Student: The target is a catechol 2,3-dioxygenase-like lactoylglutathione lyase family enzyme from Actinomycetes. Its site consists mostly of strands and loops, and the binder is a nanobody.

Target sequence: MQVTGITANLSVPDIGAARDFYVDYLGLSVEAFNMGWVARYQSPDGQAVVQLVTRDATAPQDSVISIHVGDDIDEAYEEAKKRGFEIVHPLTTEAWGLRRFFVRAPDGNLINVTSHKDA

Starting nanobody: QVQLAESGGGLVQAGGSLRLSCAASGRDFIIAHMGWFRQAPGKERDFVAGISLEFGRTYYADSVKGRFTITRDNYKNTLYLQMDSLKPEDTAVYYCKGAYYDLRTPLFGEVWGQGTLVTVSS

In silico complex, binder last:
Amino acid sequence: MQVTGITANLSVPDIGAARDFYVDYLGLSVEAFNMGWVARYQSPDGQAVVQLVTRDATAPQDSVISIHVGDDIDEAYEEAKKRGFEIVHPLTTEAWGLRRFFVRAPDGNLINVTSHKDA
Amino acid sequence: QVQLAESGGGLVQAGGSLRLSCAASGRDFIIAHMGWFRQAPGKERDFVAGISLEFGRTYYADSVKGRFTITRDNYKNTLYLQMDSLKPEDTAVYYCKGAYYDLRTPLFGEVWGQGTLVTVSS
Repeated sequence: MQVTGITANLSVPDIGAARDFYVDYLGLSVEAFNMGWVARYQSPDGQAVVQLVTRDATAPQDSVISIHVGDDIDEAYEEAKKRGFEIVHPLTTEAWGLRRFFVRAPDGNLINVTSHKDA
Repeated sequence: QVQLAESGGGLVQAGGSLRLSCAASGRDFIIAHMGWFRQAPGKERDFVAGISLEFGRTYYADSVKGRFTITRDNYKNTLYLQMDSLKPEDTAVYYCKGAYYDLRTPLFGEVWGQGTLVTVSS
């Protein structure tokens, strides 16, 4: 498996209120999208990325890290099973090409492993 | 490029129901999130409902919770908004919005539809 990127998903009470810190102070000034409940902010050179996510009142944040892999996600999934890691959500292919699984690290952290960069 | 096309708007009496559709089209993209926004006359666009493929969740504005239901057809790349118990204050132009990853550039982007008018008469 070769990791090609990591996206931090940060829970905030309000995305608009958070911009002073993440955009103005930290300089993550490129807004790639803003859906109201999730917004993606990047540094001008594209090397640093965070997503700000509002808390759903009925659903806690399940994962703070998305790991992006290339075309080898199937091998990564089989290796995770072979090593005995807890698979929280099995490898799933969406009809139009998104592939992902959720694995729990031995320390208890939930990791979203994705192909074709969904976040 | 990714394009969104809304349909299903129209005139409906208060207490009635309407179903909006939003079809996503284009090549070599992955949808991460889709949602509905609305703009009443003289007001800014407000969030209505959303679905995250990345997080596997749906989200609703408080003003529509319990009355509106968002769903998606993965095979057709189509988002639906079922609107029940409609009120005159639901009168607005409804816009579909998508956040996507373009497999060719490769960059994240967002796109709006052209909007569909919903009028709720008293």

Tutor: Each binding outcome here comes from a model, as does each structure; none is measured. Numbering runs sequentially along each chain. Every candidate is compared with the parent sequence, the best design so far.

Student: Binder Leu53 rests on target Trp96, Gly98 grazes target Met35, and Ala99 contacts target Phe33 and Met35. What do Leu53Phe, Gly98Ile and Ala99Tyr do?

Tutor: They bring a large predicted loss, with no reliable placement of the nanobody. All three add bulk, so crowding is plausible.

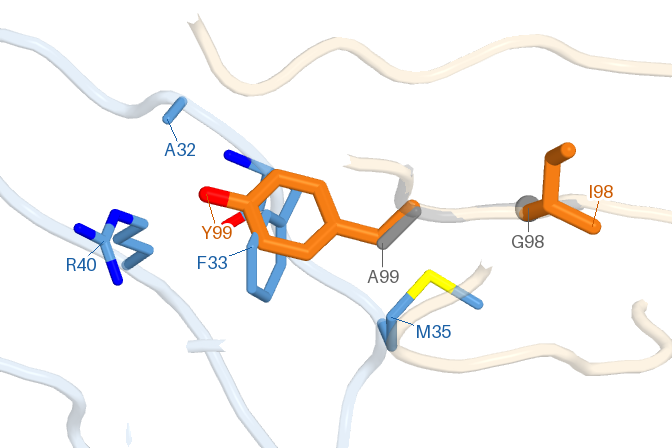
Ala99Tyr and Gly98Ile are overlaid on the parent's pose (old side chains gray, new orange), with target Phe33 and Met35 in blue. Throughout, dashed lines are the polar contacts of just the one model drawn; the text goes by what most predictions agree on, which may be fewer bonds.

Student: What about Leu53Tyr, Tyr101His and Leu103Tyr? Leu53 meets target Trp96, Tyr101 meets target His116, and Leu103 lacks a steady partner.

Tutor: Predicted binding is reduced. Tyr53 retains target Trp96, while His101 and Tyr103 contact target His116, the former with a hydrogen bond. These contacts don't explain the decline.

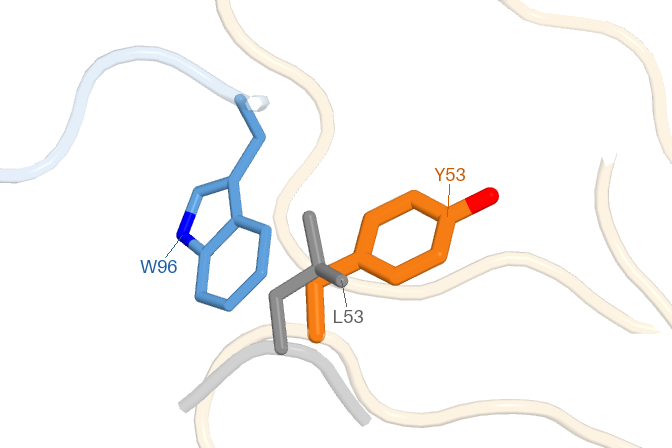
Leu53Tyr is shown beside target Trp96.

Student: And Ile31Tyr, Ser52Tyr and Arg57Glu? Ile31 skims target Trp96, Ser52 lies against target Trp37, and Arg57 forms a salt bridge with target Asp62.

Tutor: This candidate badly underperforms in silico, and its pose is uncertain. Reversing the charge probably turns attraction into repulsion, though either tyrosine could also interfere.

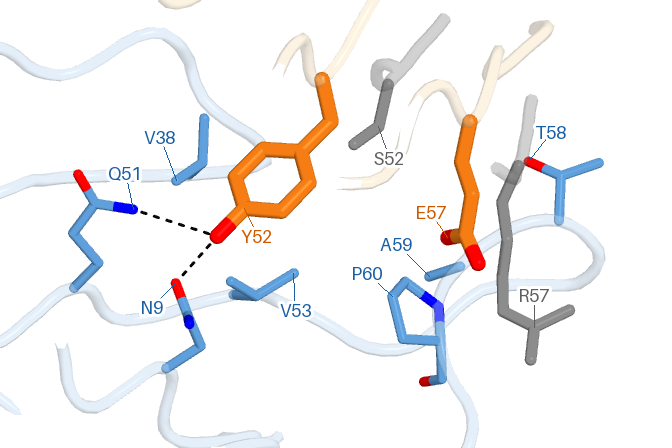
Arg57Glu and Ser52Tyr appear with target Val38, Val53 and Ala59.

Student: In CDR3, Phe108 sits against target Phe33 and Arg40. Does Phe108Tyr matter?

Tutor: Predicted binding is essentially unchanged, so the parent sequence stays. The ring keeps both partners, suggesting the hydroxyl adds little.

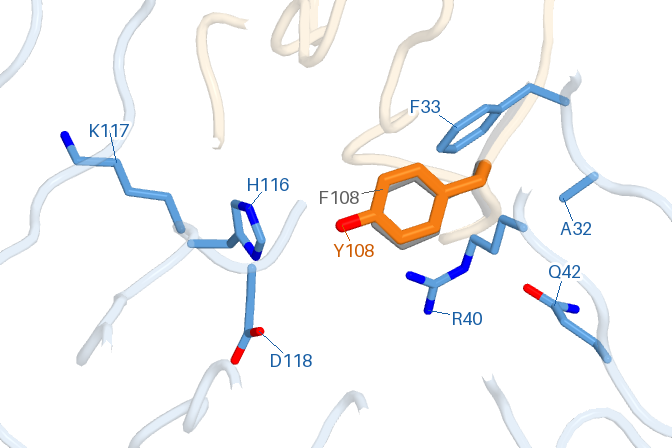
Phe108Tyr is drawn with target Phe33 and Arg40.

Student: How does Gly98Asn fare, where glycine only brushes target Met35?

Tutor: The modelled interaction holds about level, and the edit is dropped. Asn98 stays marginal. Elsewhere, binder Lys65 gains a salt bridge to target Asp56 and binder Arg72 meets target Trp96, without evident benefit.

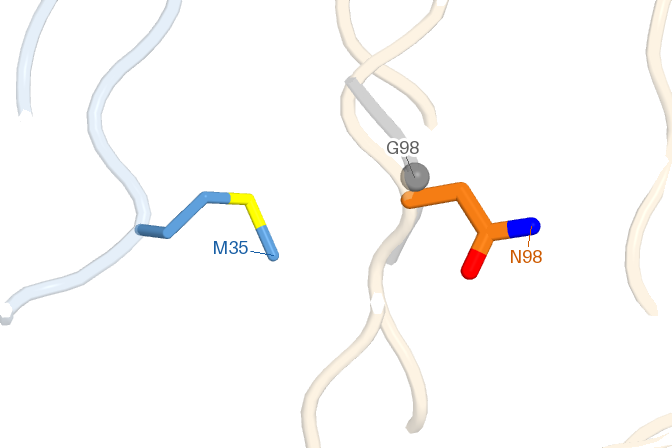
Gly98Asn appears beside target Met35.

Student: Suppose Met34Gln, Phe108Tyr and Gly109Ser come together. Met34 grazes target Met35 and Trp37, Phe108 contacts target Phe33 and Arg40, and Gly109 skims target Ala32 and Phe33.

Tutor: That candidate outperforms in silico and becomes the parent sequence. Its contacts are the same and offer no explanation. Since Phe108Tyr alone is neutral, the other edits may contribute, perhaps by shaping the loops.

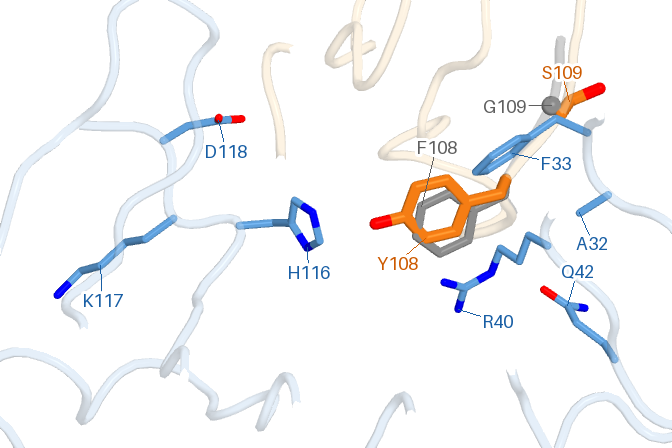
Phe108Tyr and Gly109Ser are shown with target Ala32, Phe33 and Arg40.

Student: What follows from Ser52Ala, Leu53Ile and Leu103Tyr? Ser52 contacts target Trp37, Leu53 contacts target Trp96, and Leu103 now brushes target His116 and Asp118.

Tutor: The modelled interaction gets weaker. Both tryptophan contacts persist, and Tyr103 lies against target His116 and Ala119, so the cause is unclear.

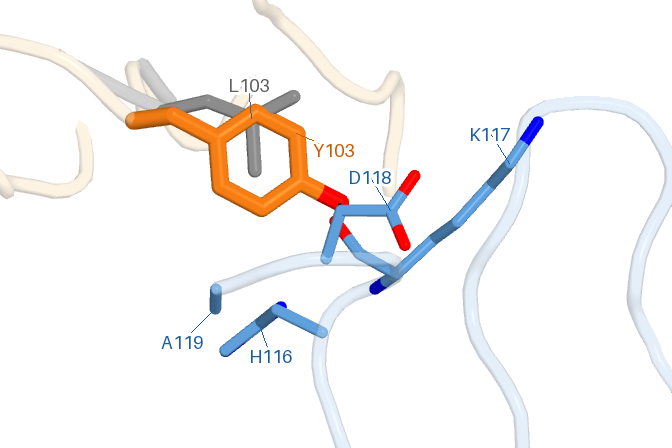
Leu103Tyr appears with target His116 and Ala119.

Student: Take Gly50Leu, Tyr101His and Leu103Tyr. Gly50 just reaches target Trp37, Tyr101 rests on target His116, and Leu103 grazes target His116 and Asp118.

Tutor: Predicted binding is sharply reduced, and no dependable pose emerges. Leucine may not fit in the glycine's space, but its effect isn't isolated.

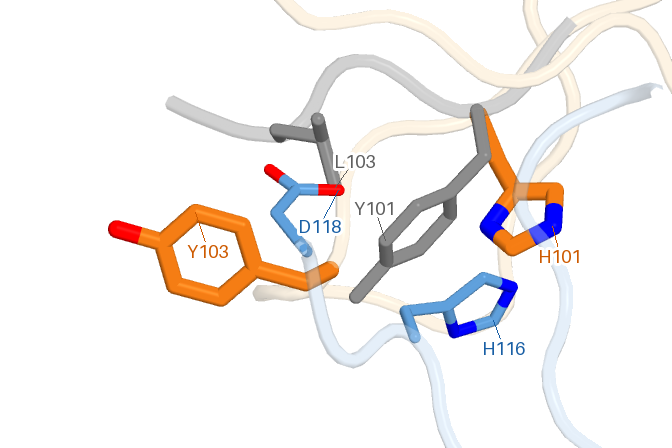
Leu103Tyr and Tyr101His are superimposed on the parent's pose near target His116 and Asp118.

Student: And Gly50Ala, Ser52Arg and Tyr101Ile? Gly50 skims target Trp37, Ser52 sits against it, and Tyr101 meets target His116.

Tutor: The predicted loss is large. The nanobody can't be placed confidently; possibly larger side chains crowd that tryptophan.

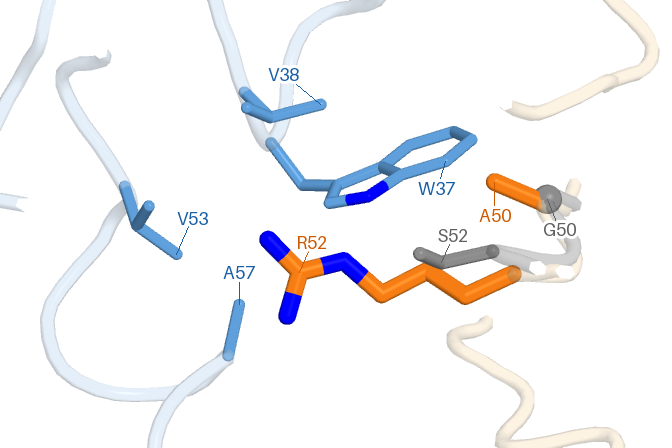
Ser52Arg and Gly50Ala are overlaid on the parent's pose beside target Trp37 and Val38.

Student: Binder Leu53, Tyr59 and Tyr101 contact target Trp96, Trp37 and His116, respectively. What of Leu53Ile, Tyr59Ala and Tyr101Arg?

Tutor: The modelled interaction gets much weaker. Both tryptophans remain contacted, but Arg101 hardly reaches target His116, and binder Glu54 loses its hydrogen bond to target Gln51. Removing two aromatic rings likely thins the packing.

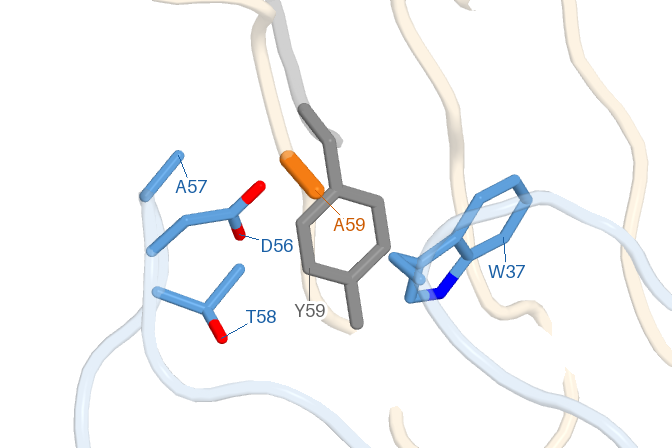
Tyr59Ala is drawn with target Trp37 and Ala57.

Student: Consider Arg57Asn, Gly98Phe and Tyr108Leu. Arg57 touches target Ala59 and pairs with target Asp62, Gly98 brushes target Met35, and Tyr108 meets target Phe33 and Arg40.

Tutor: This one underperforms heavily in silico, leaving no trustworthy pose. Lost charge, added bulk or the missing ring could each be responsible.

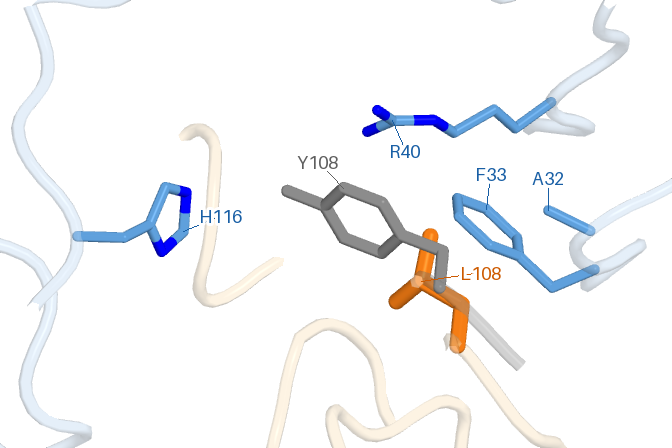
Tyr108Leu appears with target Phe33 and Arg40.

Student: What does Leu103Ser do alone, given leucine's light touch on target His116 and Asp118?

Tutor: There is no clear predicted gain or loss, and the parent sequence stands. Serine just grazes target Ala119, suggesting a peripheral position in this design.

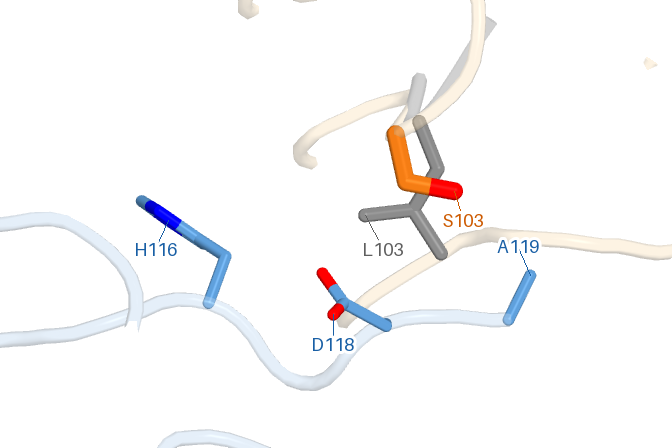
Leu103Ser is shown with target His116, Asp118 and Ala119.

Student: In CDR1, Ala32 has no consistent target contact. What about Ala32Tyr?

Tutor: Predicted binding is greatly improved, making this the parent sequence. Tyr32 nestles against target Trp96 and Leu98 and hydrogen-bonds to target His116, while binder Ile30 gains target Ala119. The ring probably fills unused hydrophobic space, with a polar partner within reach of its hydroxyl.

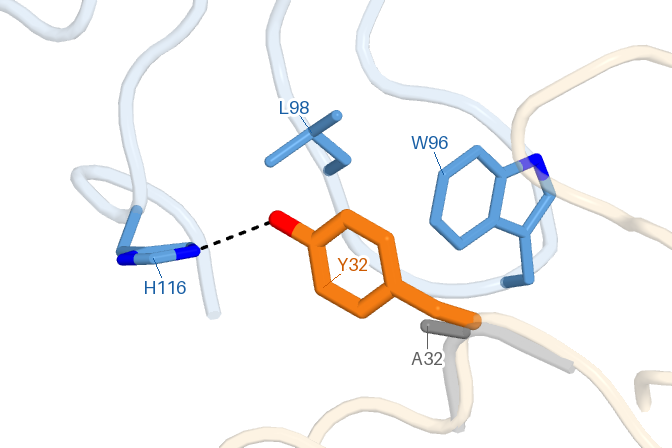
Ala32Tyr is drawn with target Trp96, Leu98 and His116.

Student: How about Ile51Val, Leu53Ile and Tyr101His? Ile51 skims target Trp37, Leu53 contacts target Trp96, and Tyr101 contacts target His116.

Tutor: A large predicted loss follows. Val51 stays marginal, His101 scarcely reaches target His116, and Ile53 shifts to target Glu94 and Leu98, with a backbone hydrogen bond to target Arg100. Target Trp96 trades binder Ile30 and Tyr32 for binder Ala24 and Phe29, suggesting a less favorable arrangement around it.

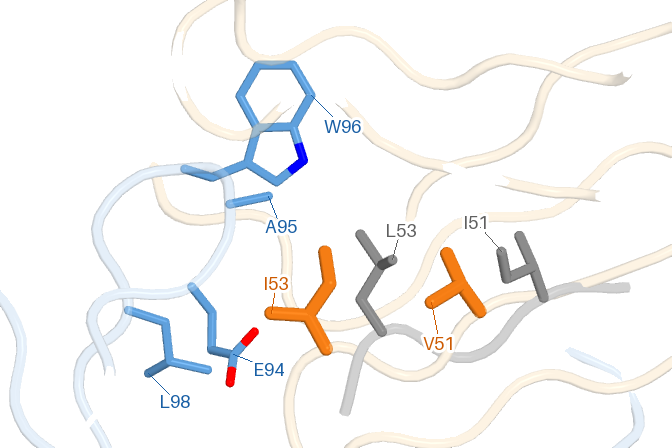
Leu53Ile and Ile51Val appear with target Glu94, Trp96 and Leu98.

Student: And Arg57Tyr, at the CDR2 residue that pairs with target Asp62?

Tutor: It underperforms in silico. Tyrosine leans on target Ala59 and Pro60, which apparently cannot compensate for the lost salt bridge.

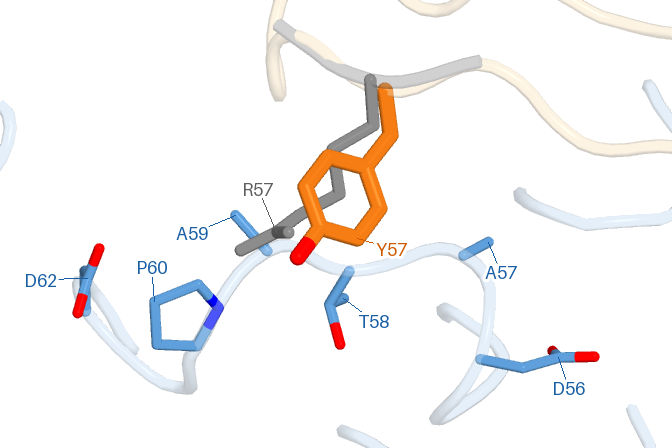
Arg57Tyr is shown with target Ala59, Pro60 and Asp62.

Student: Binder Leu103 now rests against target His116 and Ala119. What happens with Leu103Glu?

Tutor: The modelled interaction gets weaker. Glu103 finds no steady partner and binder Ile30 loses target Ala119, although binder Tyr101 gains a hydrogen bond to target His116. A carboxylate may be unwelcome near target Asp118, where neutral serine is tolerated in the earlier parent.

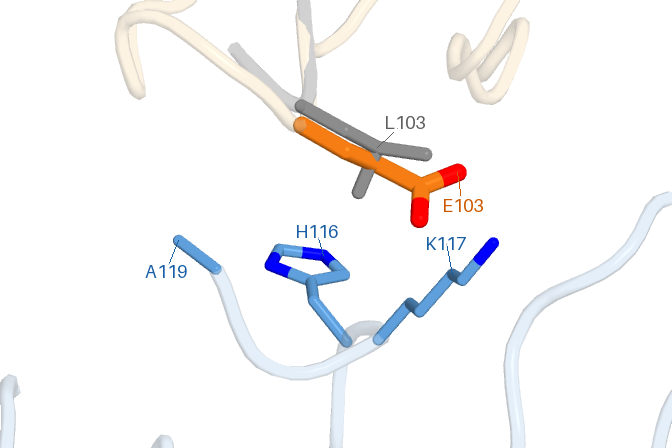
Leu103Glu is drawn with target His116, Lys117 and Ala119.

Student: Which design comes out best overall?

Tutor: The one carrying Ala32Tyr, Met34Gln, Phe108Tyr and Gly109Ser. It far outperforms the start in silico, with a confidently predicted interface.

Its sequence: QVQLAESGGGLVQAGGSLRLSCAASGRDFIIYHQGWFRQAPGKERDFVAGISLEFGRTYYADSVKGRFTITRDNYKNTLYLQMDSLKPEDTAVYYCKGAYYDLRTPLYSEVWGQGTLVTVSS

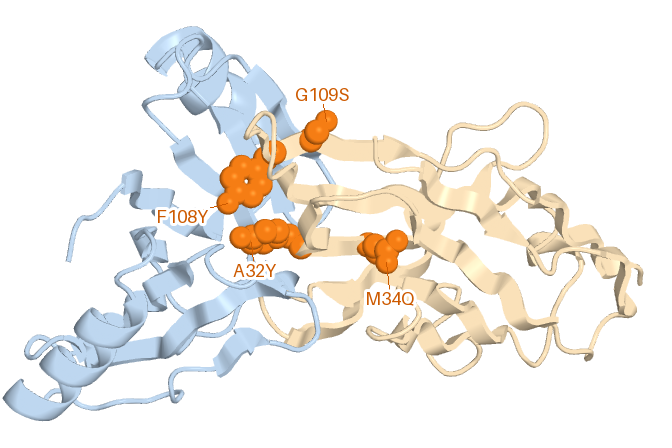
The whole complex shows the target in pale blue and the binder in pale orange, with side chains changed from the start as orange spheres.

Student: So what does this target want from a binder?

Tutor: The predictions favor covering two hydrophobic patches. Around target Trp96, Leu98 and His116, they favor aliphatic binder Ile30 and Leu53 and aromatic Tyr32 and Tyr101, with Tyr32 the clearest single gain. Target Phe33, Met35 and Trp37 take rings from binder His33, Phe37, Phe47, Tyr59 and Tyr108, alongside small Ser52 and Ala99.

Polar contacts complete the modelled interface. Binder Arg57 supplies positive charge for target Asp62, binder Glu54 hydrogen-bonds to target Gln51, and binder Lys97 and Glu110 engage the backbone of target Asn34. Of these, only position 57 is probed by edits.

In the binder, the predictions argue against removing that arginine or placing glutamate at 103. They also disfavor enlarging 50, 52 or 99 and replacing Leu53 or Tyr101, though that evidence comes only from combined edits.